# Editing a minibinder against a Bacillota DNA-packaging protein

The target was a DNA-packaging protein from Bacillota.

Target sequence: MALIDDVKLALRISHTAIDSDIQDVIDACLMDLKSSGIVIPDEKKEEYALVKQAVKTYCKANLGLENTESEKYQRSYDLLKQHMSLIAEFRGDSVV

Starting binder: SDYVERFRRAPEEERRAVLREIIEELEREMESSEALIILARIVDDNPDYDDDRVDAVFEIEEAEASQ

Predicted structure:
């Protein structure tokens, strides 16, 4: 299942009208993770679930759906990112 | 892994209470990074609990910071 499908499920979006906007925000999230030194693990790994949660949280903060919660979601994303940077699988040195 | 199944077996109206119990156990028994991965797996299939997950991230961080 692609990340956009996971994001749309979390946001309860069943149409395709803003898919391009959602994908742009997903791409921005992934770039922000990478610029913070995080290497995205294979999607089969258990820790990939944390990437999915970070992306969902980032999208809630940045899609402009309801601004009263966006600071909370941004703060949660920042905390998730901090924890991800401490996990060896996200540093890229755990490959065989 | 037992945590994911425990949450899935709970009746709908009990799931928030069970999730609360799981979060408290995760905070006691393992490091924050491991706890967050398990929490993410629990809510991955359950979008009704995304806000519960968001709040739990703050709780886990605050518990760690108070030590």
């Amino acid at each position: 299942m692609a990340l956009i499908d996971d994001v749309k499920l979390a946001l309860r979006i069943s149409h395709t009208a803003i898919d391009s906007d959602i994908q742009d925000v997903i791409d921005a999230c992934l770039m922000d993770l990478k610029s913070s030194g995080i290497v995205i693990p294979d999607e089969k790994k258990e820790e990939y679930a944390l990437v999915k949660q970070a992306v969902k949280t980032y999208c809630k903060a940045n899609l402009g759906l309801e601004n009263t919660e966006s600071e909370k979601y941004q703060r949660s994303y920042d905390l998730l990112k901090q924890h991800m940077s401490l996990i060896a699988e996200f540093r890229g040195d755990s490959v065989v | 892994s037992d945590y994911v199944e425990r949450f899935r077996r709970a009746p709908e109206e009990e799931r928030r209470a069970v999730l609360r119990e799981i979060i408290e156990e995760l905070e006691r028994e393992m490091e924050s990074s491991e706890a967050l991965i398990i929490l993410a797996r629990i809510v991955d299939d359950n979008p009704d609990y995304d806000d519960d997950r968001v709040d739990a991230v703050f709780e886990i961080e605050e518990a760690e910071a108070s030590q």

Every structure and binding outcome here came from computation, and none was measured in an experiment.

## The face of binder helix 3

The first candidate had alanine in place of Ser32, leucine in place of Ile37 and glutamate in place of Asp44. The prediction was that binding went sharply up. Leu37 kept its contact with target Glu47 and added Leu50. The longer Glu44 retained a salt bridge to target Lys52 while reaching Ala49 and Lys56. Ala32, like the serine, only grazed target His83. Extra buried surface may have helped, though no edit could be credited alone. All three were carried forward, making this design the parent for what followed.

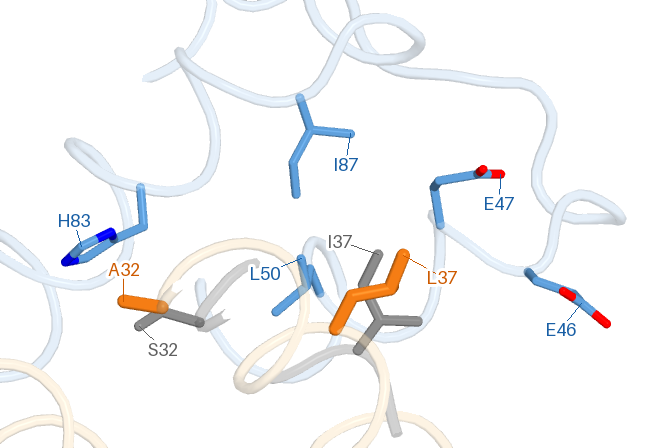
Leucine in place of Ile37 and alanine in place of Ser32 near target Glu47, Leu50 and His83, with old side chains gray, new ones orange and target residues blue. In every panel, a dashed line is a polar contact in that particular model; the description keeps to bonds found in a majority of the models.

Next came asparagine in place of Ser33, methionine in place of Leu36 and glutamate in place of Asp50. Predicted affinity declined from the parent's. Yet each side chain gained a neighbour on the target: His83 for Asn33, Leu80 for Met36 and Ala10 for Glu50. The contacts did not explain the loss, and the edits were dropped.

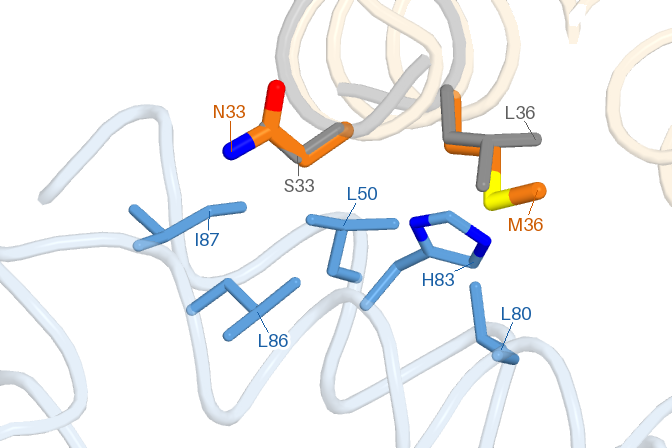
Methionine in place of Leu36 and asparagine in place of Ser33, near target Leu80, His83 and Ile87.

With asparagine in place of Ser33, tyrosine in place of Leu36 and proline in place of Glu61, modelled affinity was far lower. No reliable complex emerged. In the parent, Glu61 lay against target Leu79 and hydrogen-bonded to His83. Proline could not supply that bond and may have distorted helix 4, while tyrosine may have crowded the interface.

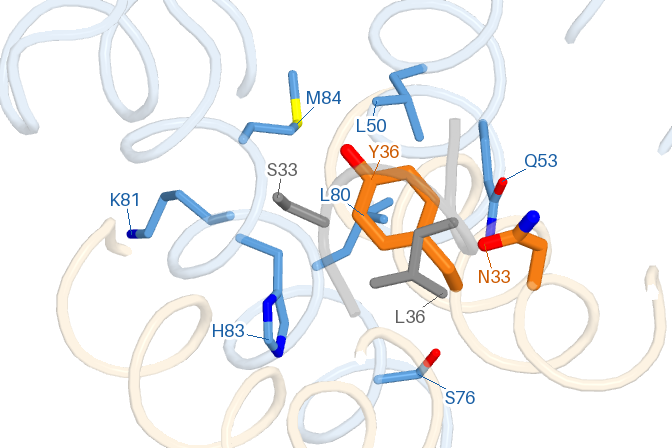
Asparagine in place of Ser33 and tyrosine in place of Leu36, laid onto the parent's pose near target Leu80 and His83.

## Binder helix 4, the loop and the outer surface

Glycine in place of Asp48, glutamate in place of Asp55, and tyrosines in place of Glu61 and Glu64 were predicted to make a much poorer binder. The loop's salt bridge to target Arg12 vanished, as did the bridge from binder position 55 to target Lys72. Neither tyrosine found a lasting partner, and the binder shifted on the target, perhaps for want of those polar anchors.

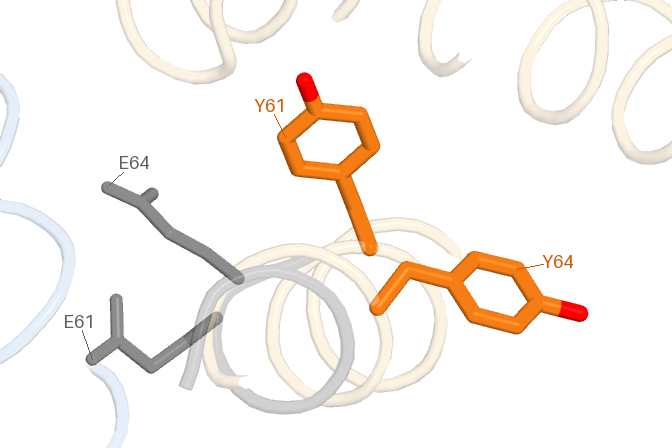
Tyrosines in place of Glu61 and Glu64, with the parent laid onto the new pose and no target residue close enough to draw.

The next candidate had lysine in place of Arg41, valine in place of Phe58, and phenylalanines in place of Asp45 and Glu64. The expected effect was much weaker binding. Lys41 preserved the salt bridge to target Glu46, but Phe45 gave up one to Lys52. The Phe58 ring had spanned target Lys72, Arg75, Ser76 and Leu79, and the smaller valine no longer reached Lys72. Either loss could have contributed.

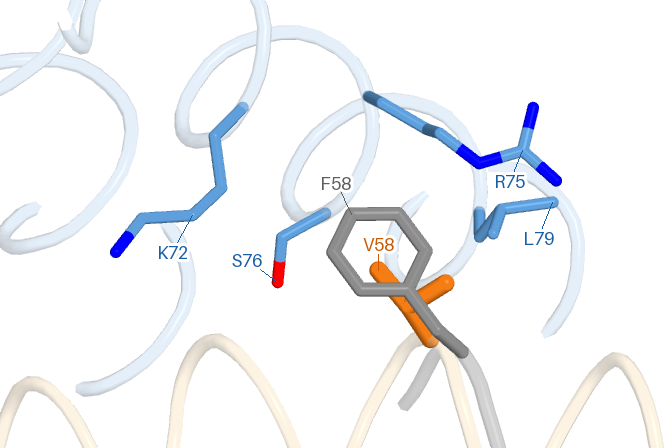
Valine in place of Phe58, beside target Lys72, Arg75, Ser76 and Leu79.

After glutamine in place of Glu21, isoleucine in place of Glu27, valine in place of Ile42 and aspartate in place of Asn46, computed binding was stronger. None of these positions made a lasting contact with the target, before or after. Binder Leu36 did gain target Leu80, so the effect may have been an indirect adjustment of the helices. This candidate became the parent.

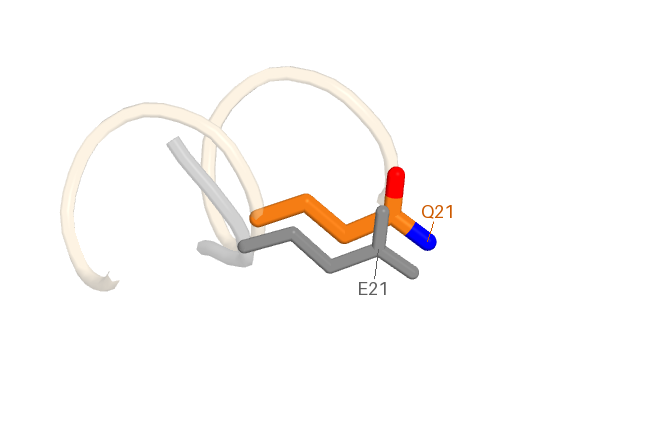
Glutamine in place of Glu21, with no target residue close enough to draw.

## Across binder helices 3 and 4

For leucine in place of Ala40, glutamate in place of Asp51 and asparagine in place of Asp55, the prediction was that binding went steeply down. The binder had no dependable placement. Ala40 had sat against target Ala49 and Leu50, where leucine may not have fitted. The other edits altered the binder's partners for target Lys60 and Lys72.

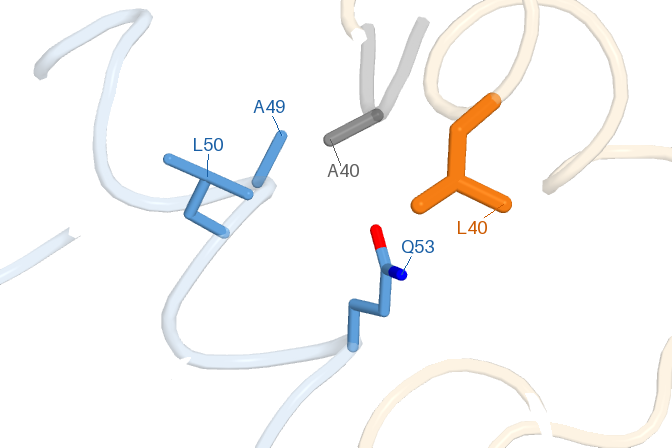
Leucine in place of Ala40, laid onto the parent's pose near target Ala49, Leu50 and Gln53.

Then came lysine in place of Leu36, methionine in place of Arg41, arginine in place of Val57 and leucine in place of Phe58. Predicted affinity fell far below the parent's, and again no trustworthy complex formed. Binder Leu36 and Val57 had touched target Leu80 and Leu79 respectively, and burying positive charges there would probably be costly. Methionine also could not form the salt bridge to target Glu46.

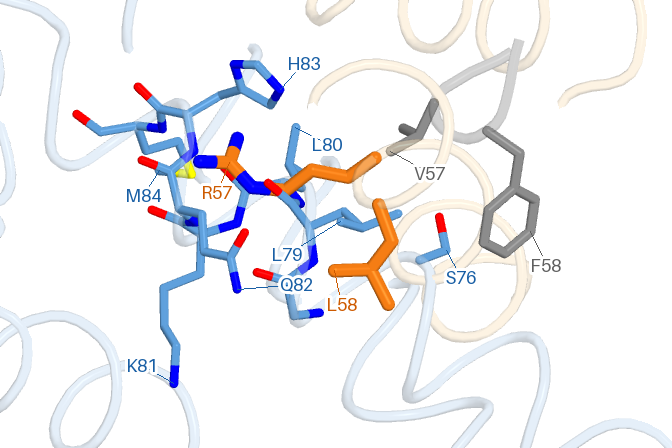
Leucine in place of Phe58 and arginine in place of Val57, laid onto the parent's pose near target Ser76, Leu79 and Leu80.

With leucine in place of Ala32, aspartate in place of Glu44, alanine in place of Val54 and isoleucine in place of Glu61, modelled affinity was much lower. Asp44 bridged to target Lys52 and Lys56 but left Ala49. Ala54 lost a backbone hydrogen bond to target Ser76, and Ile61 could not hydrogen-bond to His83. Binder Val57 also came away from target Leu79, suggesting that helix 4 had loosened.

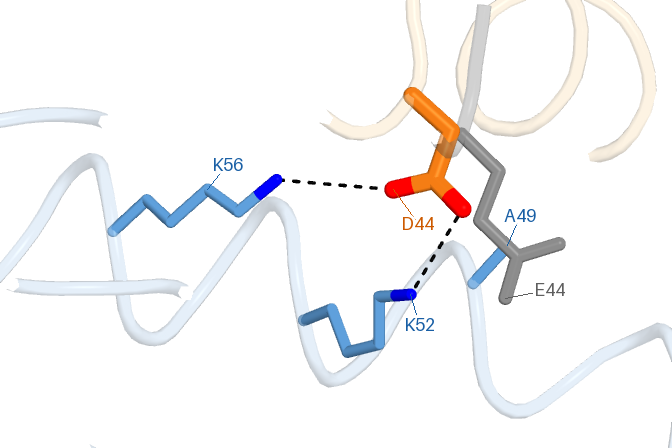
Aspartate in place of Glu44, near target Ala49, Lys52 and Lys56.

Lysine in place of Glu44, glutamate in place of Asp45, valine in place of Arg53 and isoleucine in place of Val57 were predicted to leave binding about unchanged. Binder positions 44 and 45 lost their salt bridges to target Lys52. However, Val53 removed a positive charge from beside target Lys56, and Ile57 reached Leu80. Gains and losses may have cancelled, and the parent stayed.

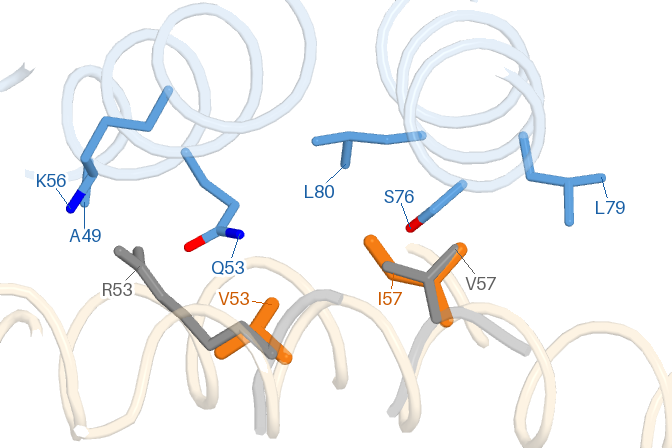
Isoleucine in place of Val57 and valine in place of Arg53, near target Gln53, Lys56, Leu79 and Leu80.

The expected effect of isoleucine in place of Val57, on its own, was weaker binding. It again reached target Leu80, but binder Leu36 lost that same residue, and binder Val54 lost its backbone bond to target Ser76. The extra methyl group may have displaced its neighbours, a cost the previous candidate's other edits could have offset.

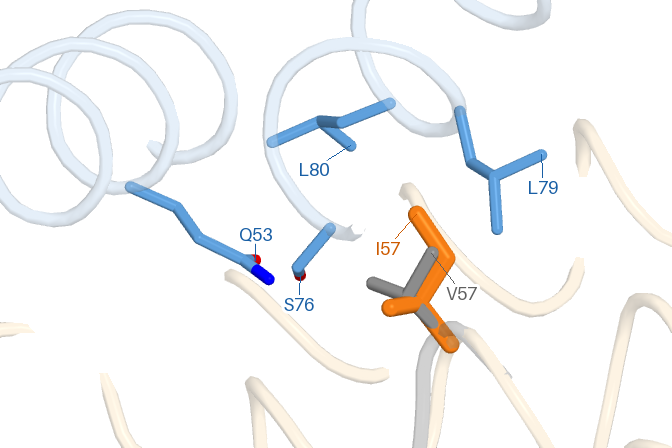
Isoleucine in place of Val57, near target Ser76, Leu79 and Leu80.

After methionine in place of Ala32, aspartate in place of Ser33, and glutamates in place of Arg41 and Val54, computed binding was far weaker. Reversing the charge at binder position 41 ended its salt bridge to target Glu46. Glu54 hydrogen-bonded to target Gln53 and Thr57, but it brought a charge to where valine had rested on Tyr73, which may have cost more than the bonds returned.

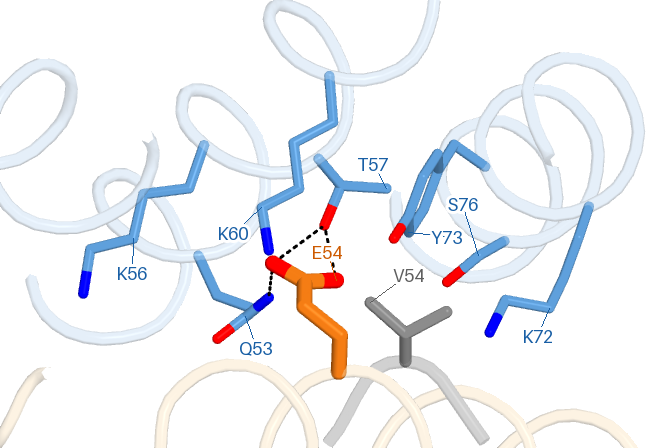
Glutamate in place of Val54, near target Gln53, Thr57, Lys60 and Tyr73.

## Around binder positions 40, 44 and 58

For tyrosine in place of Ala40, lysine in place of Arg41 and tryptophan in place of Glu44, the prediction was that binding dropped sharply. Tyr40 extended to target Gln53, but Lys41 made no salt bridge to Glu46, and Trp44 held no lasting contact. The bulky rings may have propped helix 3 away from the target.

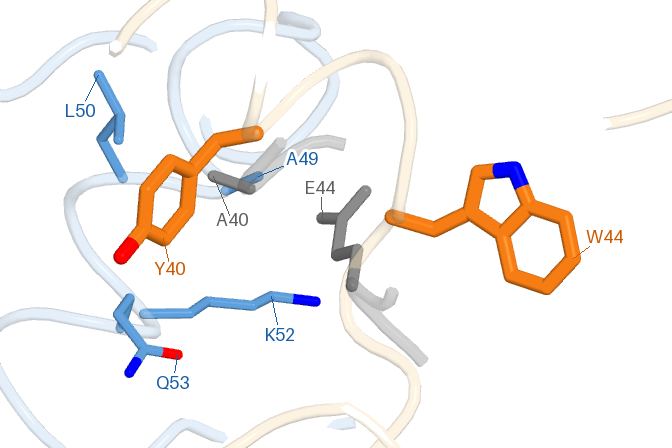
Tyrosine in place of Ala40 and tryptophan in place of Glu44, near target Ala49, Leu50, Lys52 and Gln53.

With only glutamine in place of Glu44, predicted affinity hardly departed from the parent's. The neutral amide gave up the salt bridge to target Lys52 but stayed against Ala49 and made a backbone hydrogen bond with Lys56. That bridge therefore seemed dispensable. The parent kept its glutamate.

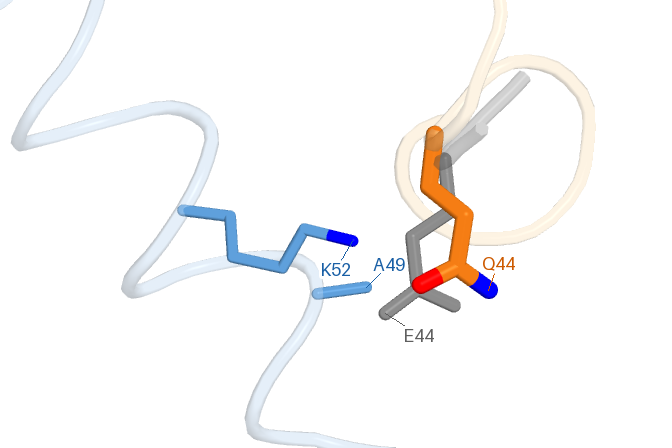
Glutamine in place of Glu44, beside target Ala49 and Lys52.

With methionine in place of Ala40, tyrosine in place of Asp55 and aspartate in place of Phe58, modelled affinity was far lower. No credible complex was found. Methionine enlarged the side chain facing target Ala49 and Leu50, tyrosine removed an acidic partner of Lys72, and aspartate offered Leu79 a charge instead of a ring. Any of these might have been responsible.

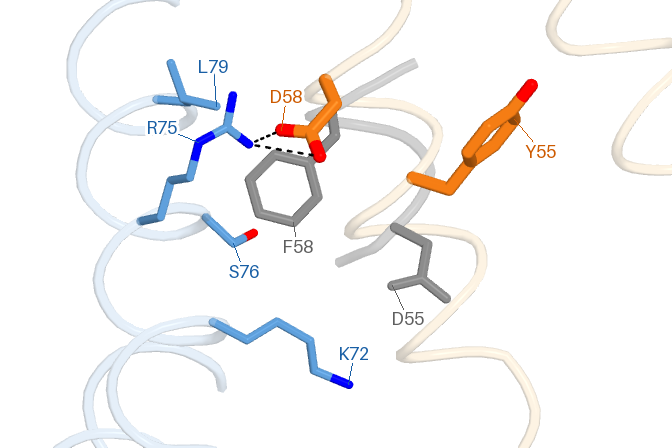
Aspartate in place of Phe58 and tyrosine in place of Asp55, near target Lys72, Arg75, Ser76 and Leu79.

Valine in place of Ala40, with no other edit, was predicted to make a much poorer binder. Just two added methyl groups left it without a reliable pose. The space against target Ala49 and Leu50 apparently suited only a very small residue, consistent with the results for leucine, tyrosine and methionine there.

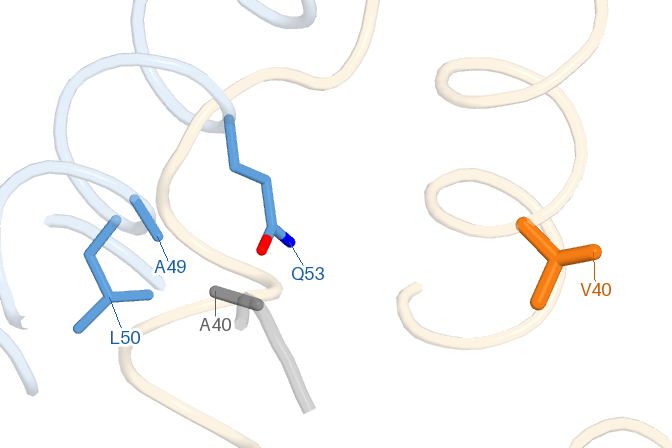
Valine in place of Ala40, laid onto the parent's pose near target Ala49, Leu50 and Gln53.

The expected effect of isoleucine in place of Ala32, glutamine in place of Glu44 and threonine in place of Phe58 was weaker binding. Ile32 settled against target His83, while Thr58 merely brushed Arg75, Ser76 and Leu79. Since the glutamine had made little difference alone, the missing ring was a plausible cause, though Ile32 could not be ruled out.

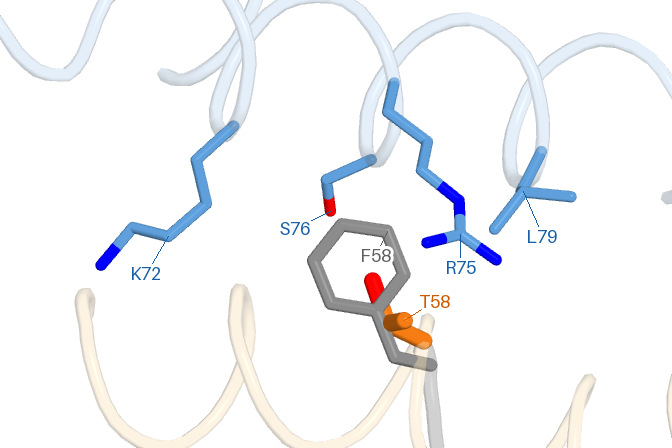
Threonine in place of Phe58, near target Lys72, Arg75, Ser76 and Leu79.

## Beside target Leu50 and Leu80

After phenylalanine in place of Arg53, alone, computed binding was stronger. The arginine had lain against target Gln53, close to the like charge of Lys56. The ring kept Gln53 and added target Leu50 and Leu80, and binder Leu36 gained Leu50 too. The edit probably both relieved repulsion and filled a hydrophobic patch. This candidate became the parent.

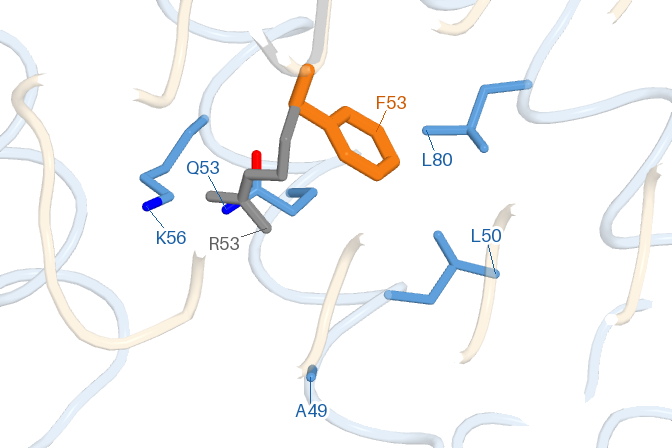
Phenylalanine in place of Arg53, near target Leu50, Gln53, Lys56 and Leu80.

For threonine in place of Ile23, isoleucine in place of Leu36 and alanine in place of Glu64, the prediction was that binding stayed roughly flat. Binder position 23 lay outside the interface, and Glu64 had only skimmed target His83. Ile36 lost target Leu80 but held Leu50 and His83, while binder Ser33 gained a hydrogen bond to His83, perhaps compensating. The edits were not kept.

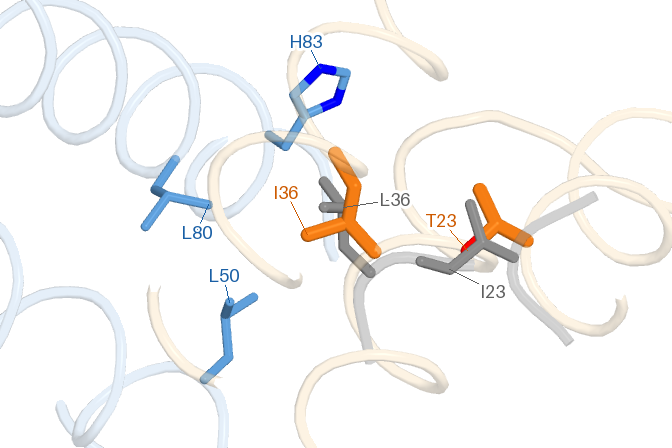
Isoleucine in place of Leu36 and threonine in place of Ile23, with target Leu50, Leu80 and His83 drawn.

## What this target wants from a binder

The best design was the candidate that introduced Phe53, which also carried Gln21, Ile27, Ala32, Leu37, Val42, Glu44 and Asp46. It was predicted to bind far better than the starting binder, with a confidently modelled interface.

Final binder: SDYVERFRRAPEEERRAVLRQIIEELIREMEASEALLILARVVEDDPDYDDDFVDAVFEIEEAEASQ

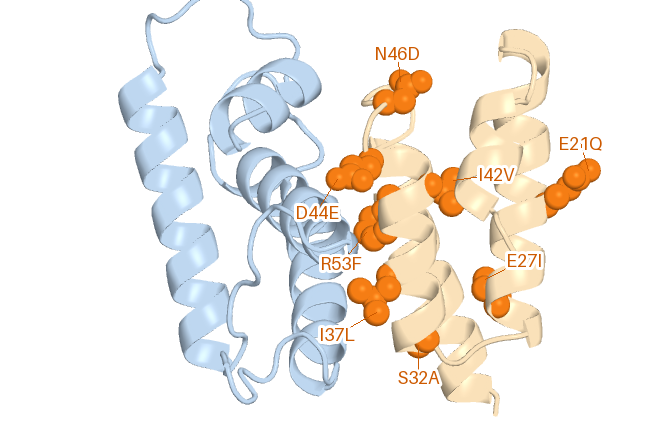
The whole final complex, with the target pale blue, the binder pale orange and side chains that differ from the start as orange spheres.

The predictions favored a closely fitted hydrophobic centre on binder helices 3 and 4. Binder Leu36, Leu37 and Phe53 covered target Leu50, with Leu36 and Phe53 also reaching Leu80. Binder Val54 rested on target Tyr73, and Val57 and Phe58 on Leu79. Single edits gave the firmest evidence: alanine over valine at binder position 40, phenylalanine over arginine at 53, and valine over isoleucine at 57.

Around that centre, the favored designs matched the target's charges. Binder Arg41 paired with target Glu46, and binder Asp48, Asp50, Asp51 and Asp55 paired with target Arg12, Lys56, Lys60 and Lys72 respectively. Binder Glu61 hydrogen-bonded to target His83, while position 44 accepted glutamate or glutamine.

The predictions argued most clearly against enlarging binder Ala40. From combined edits, and so less certainly, they also argued against shrinking Phe58, replacing Glu61, or putting charges at binder positions 36, 54 and 57.